Researcher: The target is a barstar (barnase inhibitor) domain-containing protein from the Terrabacteria group, possibly just one domain of it: MTIENDDQAGPQAGGPVGPGIVLLDPASASDPSEVVRVWRNAGWRIFHMAGGADLDAVLTGFGNTLSFPSWYGHNLDALRDCLADVEGDTAVLWTGWQPFQRGNPQDWGRLVDVIGQRLDEDDLDGFAFLLG

The starting binder is a nanobody: QVQLVESGGGLVQAEGSLRLSCLVSGDVFDILLIGWYRQAPGKQREFVARITGFGFTNYADSVRGRFTISKDNSKKTLYLQMGSLQPEDTAVYYCRLTEGGQYWGQGTQVTVSS

In silico complex, binder last:
């Protein structure tokens, strides 16, 4: 899915709708229900993941939020594999990400790179990662 | 609209160096994930290097240690410094931004002669 520059009214809550990683502005980040509504109206399966102070908590959050199978090991390789199997244009809204980034900068980089690897797969459905 | 324009390609001798640039223009909220890809004649396009908004970098094994990706946020420009170039690096190089959509540049040709 490509960013739609078809002049929807004003700035959209939840940022531009489309695949990729999107940092939400503070107003959107403080209103996750509105972000979810906007993205669902655009046809996306959007899920809200909150918190997570370390990598294991974040990986657990992904598994719970996206209903990964029982073989999902809580590691970045397993996350990459499971993300490849997610069907339908899918978005994960992560609120409370900043404490993770500040406390775990190298794990943050590795996590974002895993998302980037998923986005490299041109033949898969769209994936979006919204940071609120 | 987001547009990506690559520049800096050209013909260079083996072991030489080149610096590619990719200017990002248009309605970009923030550049959190951007990278370089390349496609040699008759081959599939392949990942070269990626940089995140907080500066984490990753490289394909074939270029690790020889190429350096960087960005200048104030100029909205992505760079690829290529050193120790070999004929196998000959390809069209593309920048790609995936932020609320997938955007590709037009590509810039790099040709490394022996």
């Amino acid at each position: 899915m490509t960013i739609e520059n078809d002049d929807q009214a004003g700035p959209q809550a939840g940022g531009p709708v489309g695949p990729g990683i999107v940092l939400l502005d503070p107003a959107s980040a403080s209103d996750p229900s509105e972000v979810v509504r906007v993205w669902r109206n655009a046809g996306w399966r959007i899920f809200h993941m909150a918190g997570g102070a370390d990598l294991d908590a974040v990986l657990t959050g992904f598994g719970n939020t996206l209903s990964f199978p029982s073989w999902y090991g809580h590691n970045l390789d397993a996350l990459r594999d499971c993300l490849a199997d997610v069907e339908g244009d899918t978005a994960v809204l992560w609120t409370g990400w900043q404490p993770f980034q500040r406390g775990n900068p190298q794990d943050w980089g590795r996590l974002v790179d895993v998302i980037g690897q998923r986005l490299d797969e041109d033949d898969l459905d769209g994936f979006a990662f919204l940071l609120g | 609209q987001v547009q990506l324009v690559e520049s800096g390609g050209g013909l260079v001798q083996a072991e030489g160096s080149l610096r590619l640039s990719c200017l990002v223009s248009g309605d970009v909220f923030d550049i959190l994930l951007i990278g370089w890809y390349r496609q040699a004649p008759g081959k599939q396009r392949e990942f070269v290097a990626r940089i995140t908004g907080f500066g984490f970098t990753n490289y394909a094994d074939s270029v690790r240690g020889r190429f350096t990706i960087s960005k200048d946020n104030s100029k909205k420009t992505l760079y690829l410094q290529m050193g120790s170039l070999q004929p196998e690096d000959t390809a069209v190089y593309y920048c790609r931004l995936t932020e609320g959509g997938q955007y590709w540049g037009q590509g810039t040709q790099v040709t490394v002669s022996s």

Where does it sit?

Modeller: Against a helical stretch of the target, roughly W108 to D120, and the neighbouring loop and strand from P19 to L23. The binder's CDR2 faces the helix, CDR1 lies by the strand, and CDR3 reaches both. Numbering is sequential along each chain, with no antibody scheme. All structures and binding effects here come from computation, and none from laboratory measurement.

Researcher: Take that as the working design. Explain what G to P at position 100 does to binding.

Modeller: It is predicted to impair binding severely. The binder's G100, in CDR3, makes a backbone hydrogen bond with the target's P19, and with proline no reliable pose emerges. Proline lacks an amide hydrogen and restricts the backbone, either of which could upset this pairing.

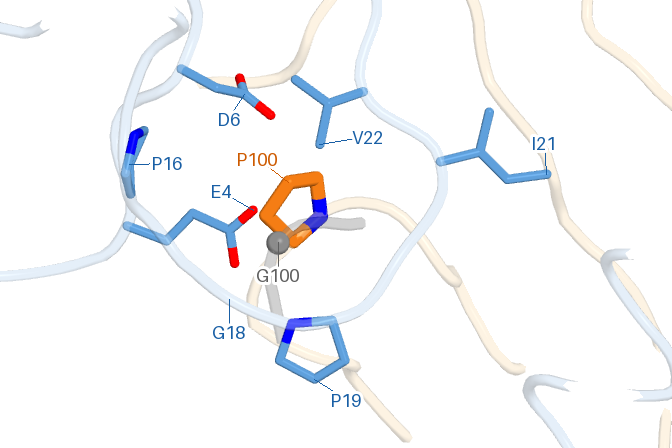
G to P at position 100 near the target's P19 and I21, with the old side chain in gray, the new in orange and target residues in blue. In every panel, a dashed line is a polar contact in that particular model; only those that persist from model to model count as bonds in the text.

Researcher: True or false: with R to E at position 50, the binder holds less tightly than the working design.

Modeller: True, much less tightly in the prediction. The binder's R50, in CDR2, forms salt bridges with the target's D113 and D120 and rests against G116. The variant has no dependable placement, probably because glutamate brings negative charge to an acidic surface.

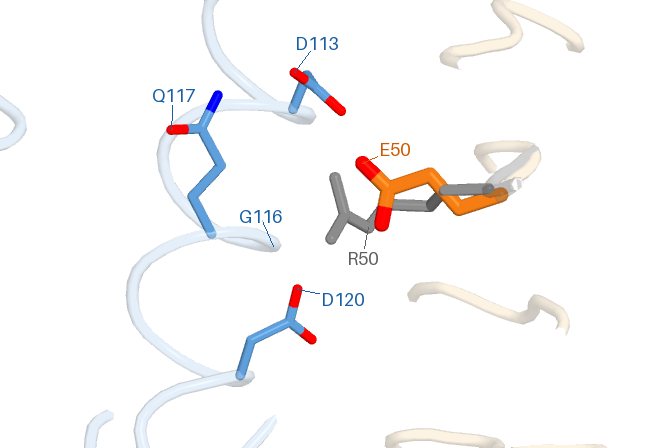
R to E at position 50, laid onto the earlier pose, with the target's D113, G116 and D120.

Researcher: Could N to R at position 58 cost the binder some grip?

Modeller: Yes, the predicted grip loosens. The binder's N58 hydrogen-bonds to the target's D113, and with arginine the complex becomes uncertain. Although the charge looks suitable, this spot may need a shorter polar side chain.

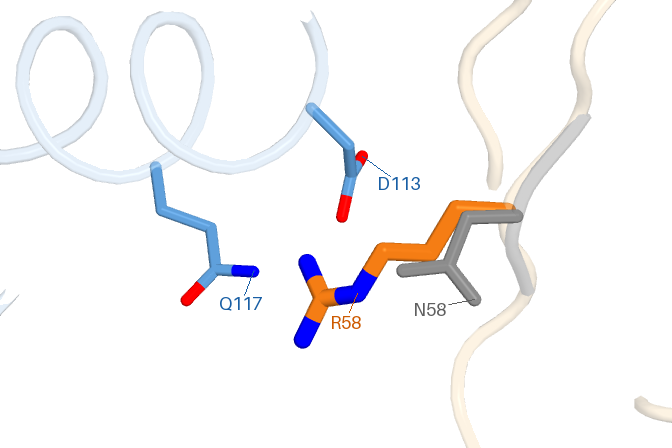
N to R at position 58, laid onto the earlier pose, with the target's D113 and Q117.

Researcher: Would ordering Y to N at position 103 give me a better binder?

Modeller: No, a worse one is expected, with no convincing pose. The binder's Y103 has no consistent contact with the target here, so the contacts don't explain the loss.

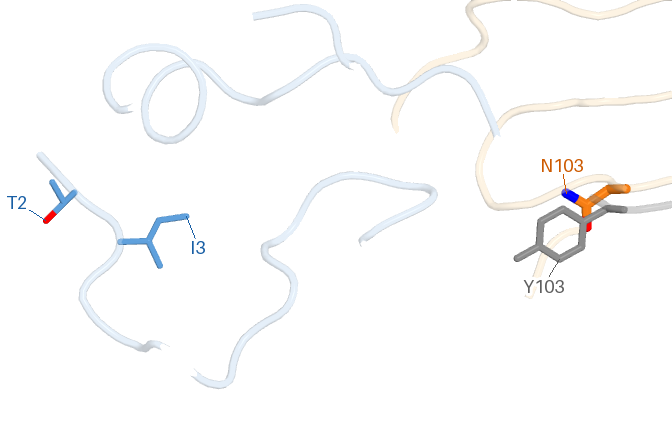
Y to N at position 103, with the target's T2 and I3.

Researcher: What consequence does R to N at position 50 have?

Modeller: Predicted binding becomes far weaker, and the binder finds no clear placement. Asparagine is short and neutral, so it cannot replace arginine's salt bridges to the target's D113 and D120. That suggests avoiding repulsion is not enough at this position.

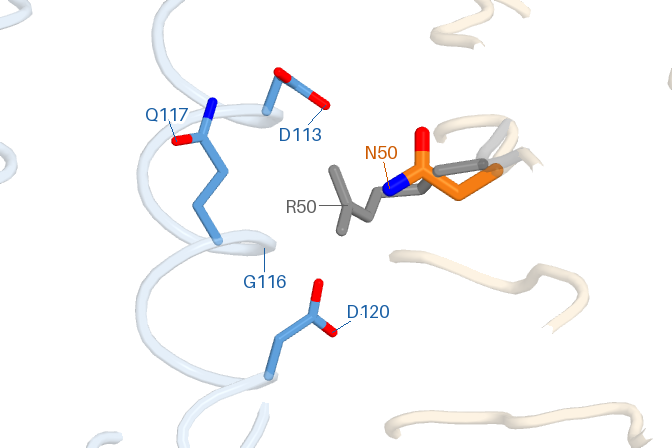
R to N at position 50, laid onto the earlier pose, with the target's D113 and D120.

Researcher: Is T to I at position 52 likely to strengthen binding?

Modeller: No, it is predicted to weaken it greatly. The binder's T52 lies against the target's V112, and isoleucine yields no trustworthy pose. A hydrophobic neighbour ought to suit V112, but the longer side chain may not fit.

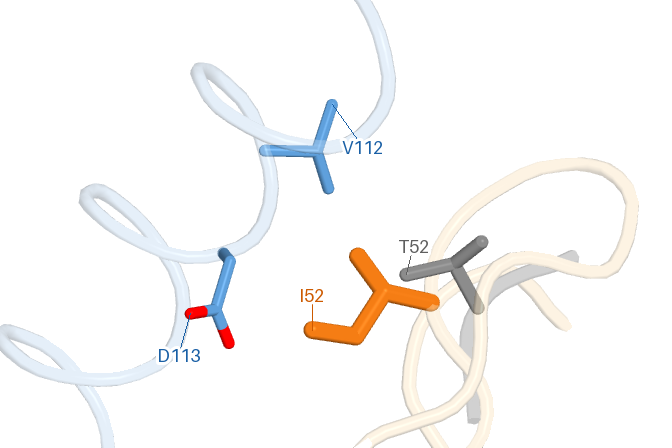
T to I at position 52, with the target's V112 and D113.

Researcher: Explain what R to H at position 96 does.

Modeller: It sharply impairs predicted binding. The binder's R96, in CDR3, forms a salt bridge with the target's D120 and a hydrogen bond to the backbone of L119. With histidine the pose is unresolved. Being shorter and mostly uncharged, it presumably cannot do either job well.

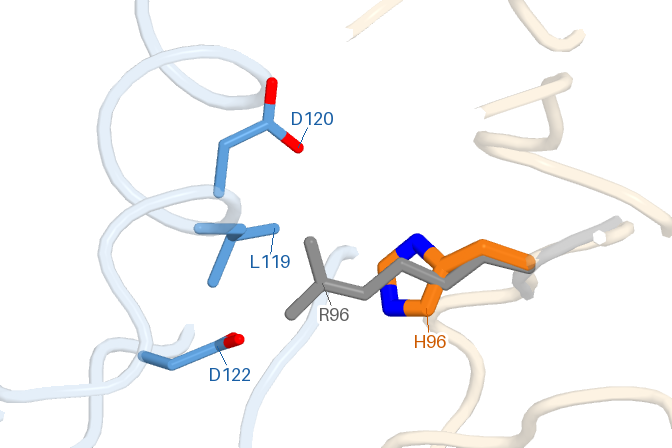
R to H at position 96, laid onto the earlier pose, with the target's L119, D120 and D122.

Researcher: True or false: T to V at position 52 makes it bind less tightly.

Modeller: False; it is predicted to bind far more tightly, and this becomes the working design. Valine keeps the contact with the target's V112 and adds D113. It has a methyl in place of threonine's hydroxyl, so it plausibly suits a nonpolar spot without isoleucine's extra bulk.

The pose also shifts. The binder's G100 switches its backbone hydrogen bond from the target's P19 to I21, and the binder's Q102 settles against P19. The binder's L32 leaves the target's I21, and its F54 leaves the target's W97.

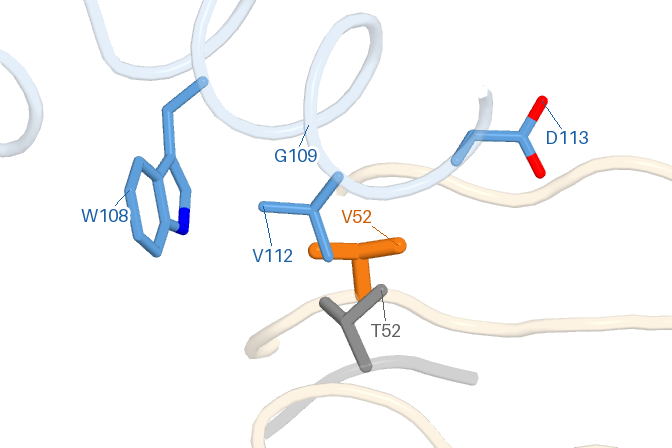
T to V at position 52, with the target's W108, G109, V112 and D113.

Researcher: Could Q to D at position 102 cost some grip?

Modeller: Yes, the modelled grip loosens. Glutamine lies against the target's P19, whereas aspartate only grazes it. A shorter, charged side chain is probably a poorer partner for that nonpolar ring.

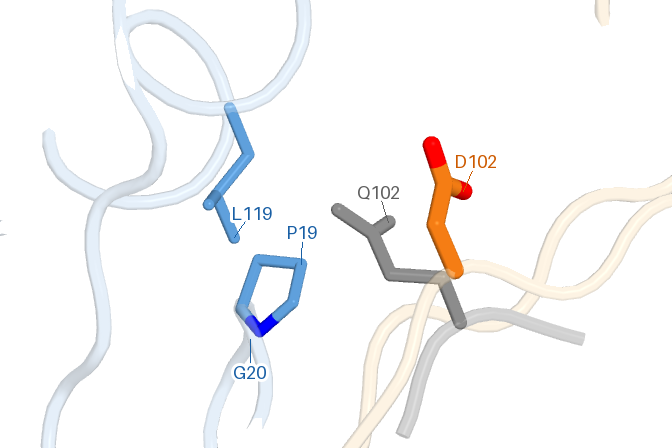
Q to D at position 102, with the target's P19, G20 and L119.

Researcher: Would ordering L to F at position 32 give me a better binder?

Modeller: No, a much worse one by the prediction. The binder's L32, in CDR1, sits against the target's L23 and W108. Phenylalanine keeps L23 and reaches I21 and L131, but gives up W108, while the binder's V52 loses the target's D113. The ring may nudge the binder out of its best fit, despite finding hydrophobic partners.

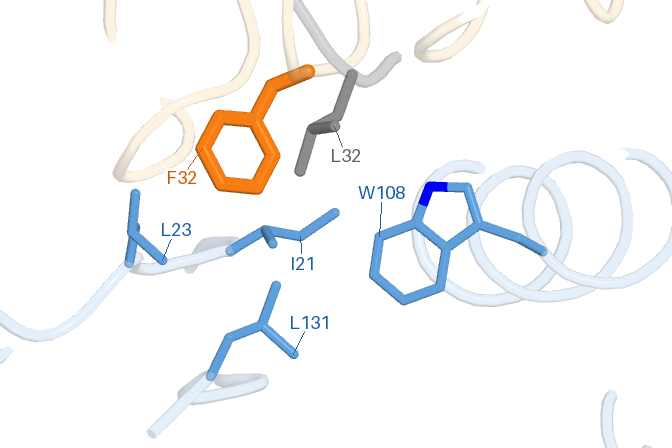
L to F at position 32, with the target's I21, L23, W108 and L131.

Researcher: What consequence does E to S at position 99 have?

Modeller: Essentially none; predicted binding is about the same, so the working design keeps glutamate. That residue rests on the target's L23, while serine hydrogen-bonds to the backbone of I21. The binder's F54 regains the target's W97, and its G101 bonds to the backbone of P19. In exchange, its F56 loses the target's D113 and its G100 loses the bond to I21. These changes appear to cancel.

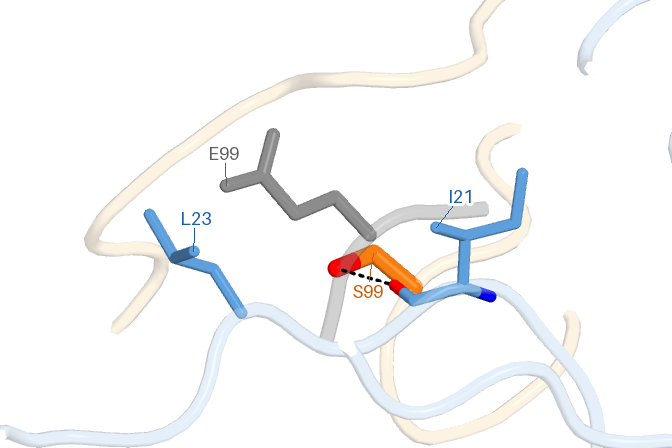
E to S at position 99, with the target's I21 and L23.

Researcher: Is N to L at position 58 likely to strengthen binding?

Modeller: No, it is expected to weaken it a great deal. Leucine touches the target's D113 but cannot hydrogen-bond to it as asparagine does. The pose moves: the binder's F56 comes away from the target's R110 and D113, although its L32 and F54 recover the target's I21 and W97. Together with the arginine result, this points to a need for a compact hydrogen-bond donor.

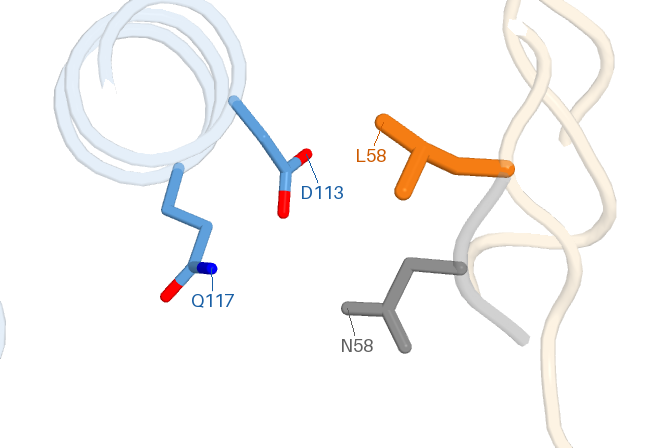
N to L at position 58, with the target's D113 and Q117.

Researcher: Explain what F to D at position 54 does.

Modeller: It enhances predicted binding, and the edit joins the working design. In the current pose, neither phenylalanine nor aspartate here touches the target consistently. A salt bridge appears elsewhere, between the binder's framework R45 and the target's D122. Any effect is probably indirect, and the local contacts don't explain it.

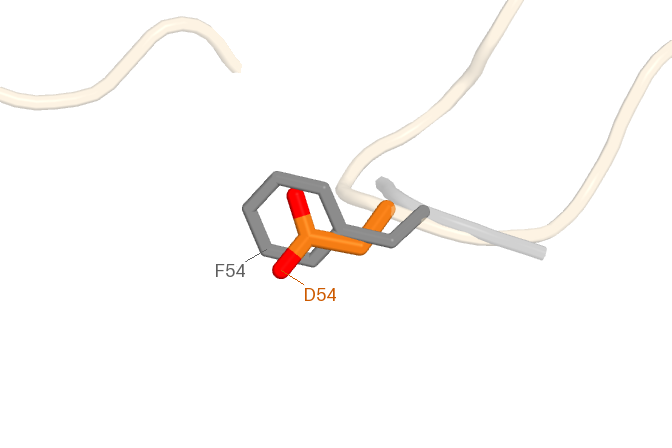
F to D at position 54, with no target residue near enough to be drawn.

Researcher: Take these together: F to Y at position 56, T to S at position 98, E to S at position 99 and Y to F at position 103. True or false: this design binds less tightly.

Modeller: False; it is computed to bind more tightly, and all four edits are carried forward. Tyrosine at 56 keeps phenylalanine's contacts with the target's G109, R110 and D113. Serine at 98 preserves threonine's backbone hydrogen bond with the target's I21. Position 99 trades its contact with the target's L23 for a faint one with I21, and the binder's D30 now meets L23.

The binder's Y103 has by this stage come to lie against the target's N5, D6 and D7, while phenylalanine there has no lasting contact. No single edit can take the credit, and serine at 99 was neutral alone in an earlier design.

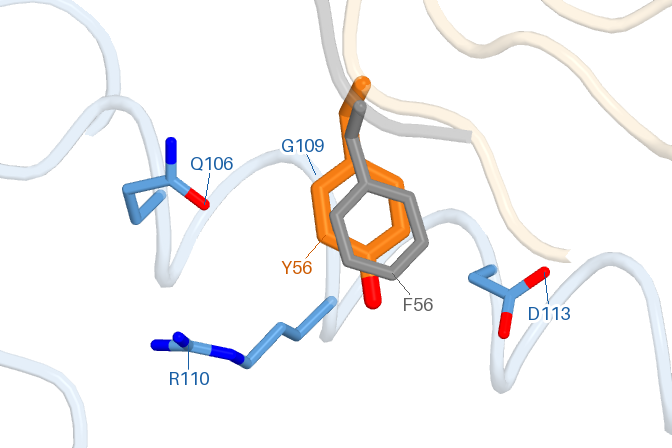
F to Y at position 56, with the target's Q106, G109, R110 and D113.

Researcher: Could combining L to K at position 32, L to A at position 33, R to Y at position 50 and S to Y at position 99 cost some grip?

Modeller: Yes, the predicted grip loosens drastically, leaving no credible pose. In the working design, the binder's L32 and L33 cover the target's L23 and I21, its R50 pairs with the target's D113 and D120, and its S99 just brushes I21. The edits put charge beside a hydrophobic patch, shrink a packing residue, remove salt-bridging charge and add bulk. Losing arginine is a likely contributor, but the effects cannot be separated.

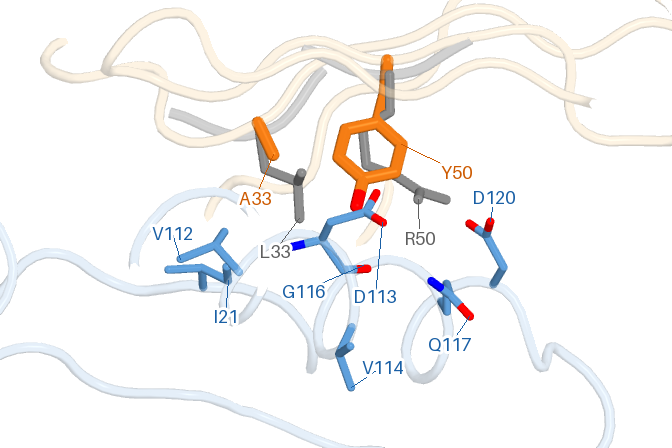
R to Y at position 50 and L to A at position 33, laid onto the earlier pose, with the target's I21, D113 and D120.

Researcher: Would ordering L to E at position 32 give me a better binder?

Modeller: No, the prediction is a far worse binder. Leucine rests on the target's L23, whereas glutamate leaves it and only skims Q101 and W108. The binder's D30 loses L23 too, and new contacts from its L33 and Q102 to the target's V112 and L119 do not compensate. Given the phenylalanine result, this patch seems to need both nonpolar character and leucine's shape.

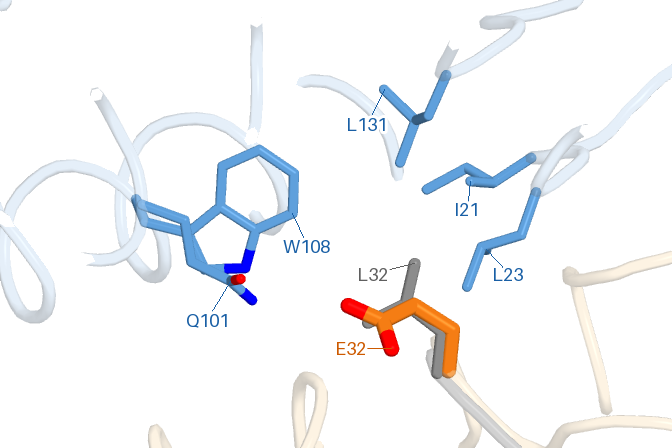
L to E at position 32, with the target's L23, Q101 and W108.

Researcher: What consequence does R to K at position 50 have?

Modeller: Modelled binding becomes much weaker. Lysine keeps the salt bridge to the target's D113 but loses D120 and G116. The binder's V52 and N58 also stop packing against D113, and its R96 loses a salt bridge it now makes with the target's D122, though its L33 gains the target's V112. Positive charge alone seems insufficient: arginine's broad guanidinium group can span aspartates that lysine's single amine apparently cannot.

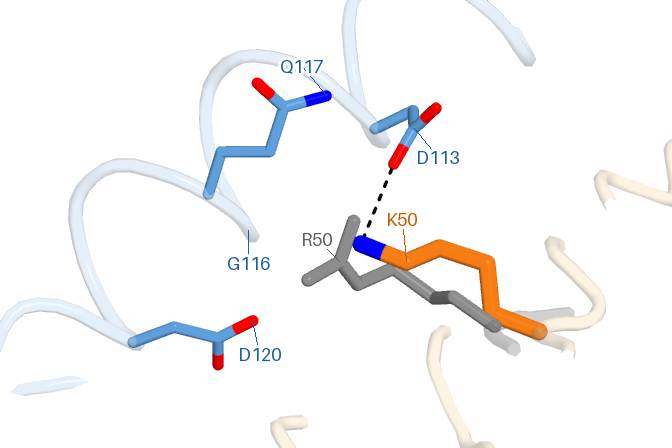
R to K at position 50, with the target's D113, G116 and D120.

Researcher: Is Y to D at position 56 likely to strengthen binding?

Modeller: No, a large loss is predicted, with no settled pose. The tyrosine ring lies across the target's G109, R110 and D113. Aspartate removes that broad surface and probably repels D113, whatever attraction R110 offers.

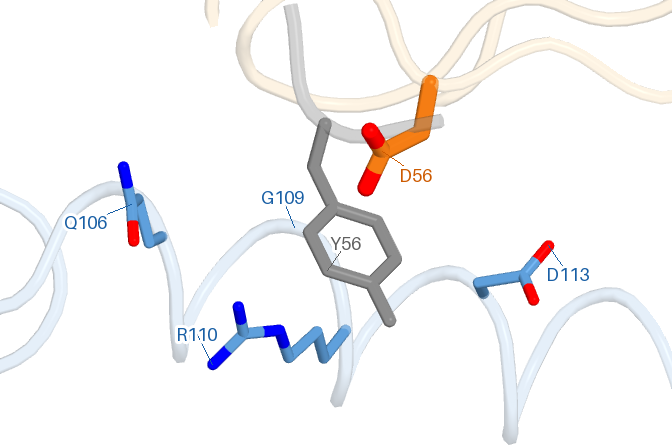
Y to D at position 56, with the target's G109, R110 and D113.

Researcher: Which design comes out best overall?

Modeller: The one carrying V52, D54, Y56, S98, S99 and F103. It is predicted to bind far better than the start, with a confidently modelled interface: QVQLVESGGGLVQAEGSLRLSCLVSGDVFDILLIGWYRQAPGKQREFVARIVGDGYTNYADSVRGRFTISKDNSKKTLYLQMGSLQPEDTAVYYCRLSSGGQFWGQGTQVTVSS

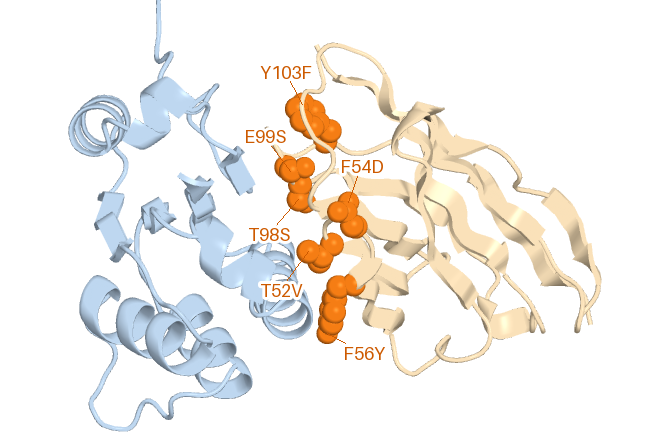
The final complex, with the target in pale blue, the binder in pale orange and side chains that differ from the start as orange spheres.

Researcher: What does this target want from a binder?

Modeller: The predictions favor arginines at binder positions 50 and 96, facing the target's acidic D113, D120 and D122. The binder's Y37 and R45 also engage that patch, though neither is varied here. Along the target's helix, they favor a small hydrophobic valine at 52, an aromatic ring at 56 and asparagine's compact hydrogen bond at 58.

On the strand side, they favor leucine at 32 against the target's L23, with the binder's L33 on I21. The CDR3 backbone at 98 and 100 pairs with I21, and glutamine at 102 covers the target's P19. Position 54 does well with aspartate, and 99 accepts glutamate or serine.

They argue against replacing either arginine, even with lysine at 50, and against extra bulk at 32 or 52, acidic residues at 32, 56 or 102, leucine or arginine at 58, proline at 100 and asparagine at 103.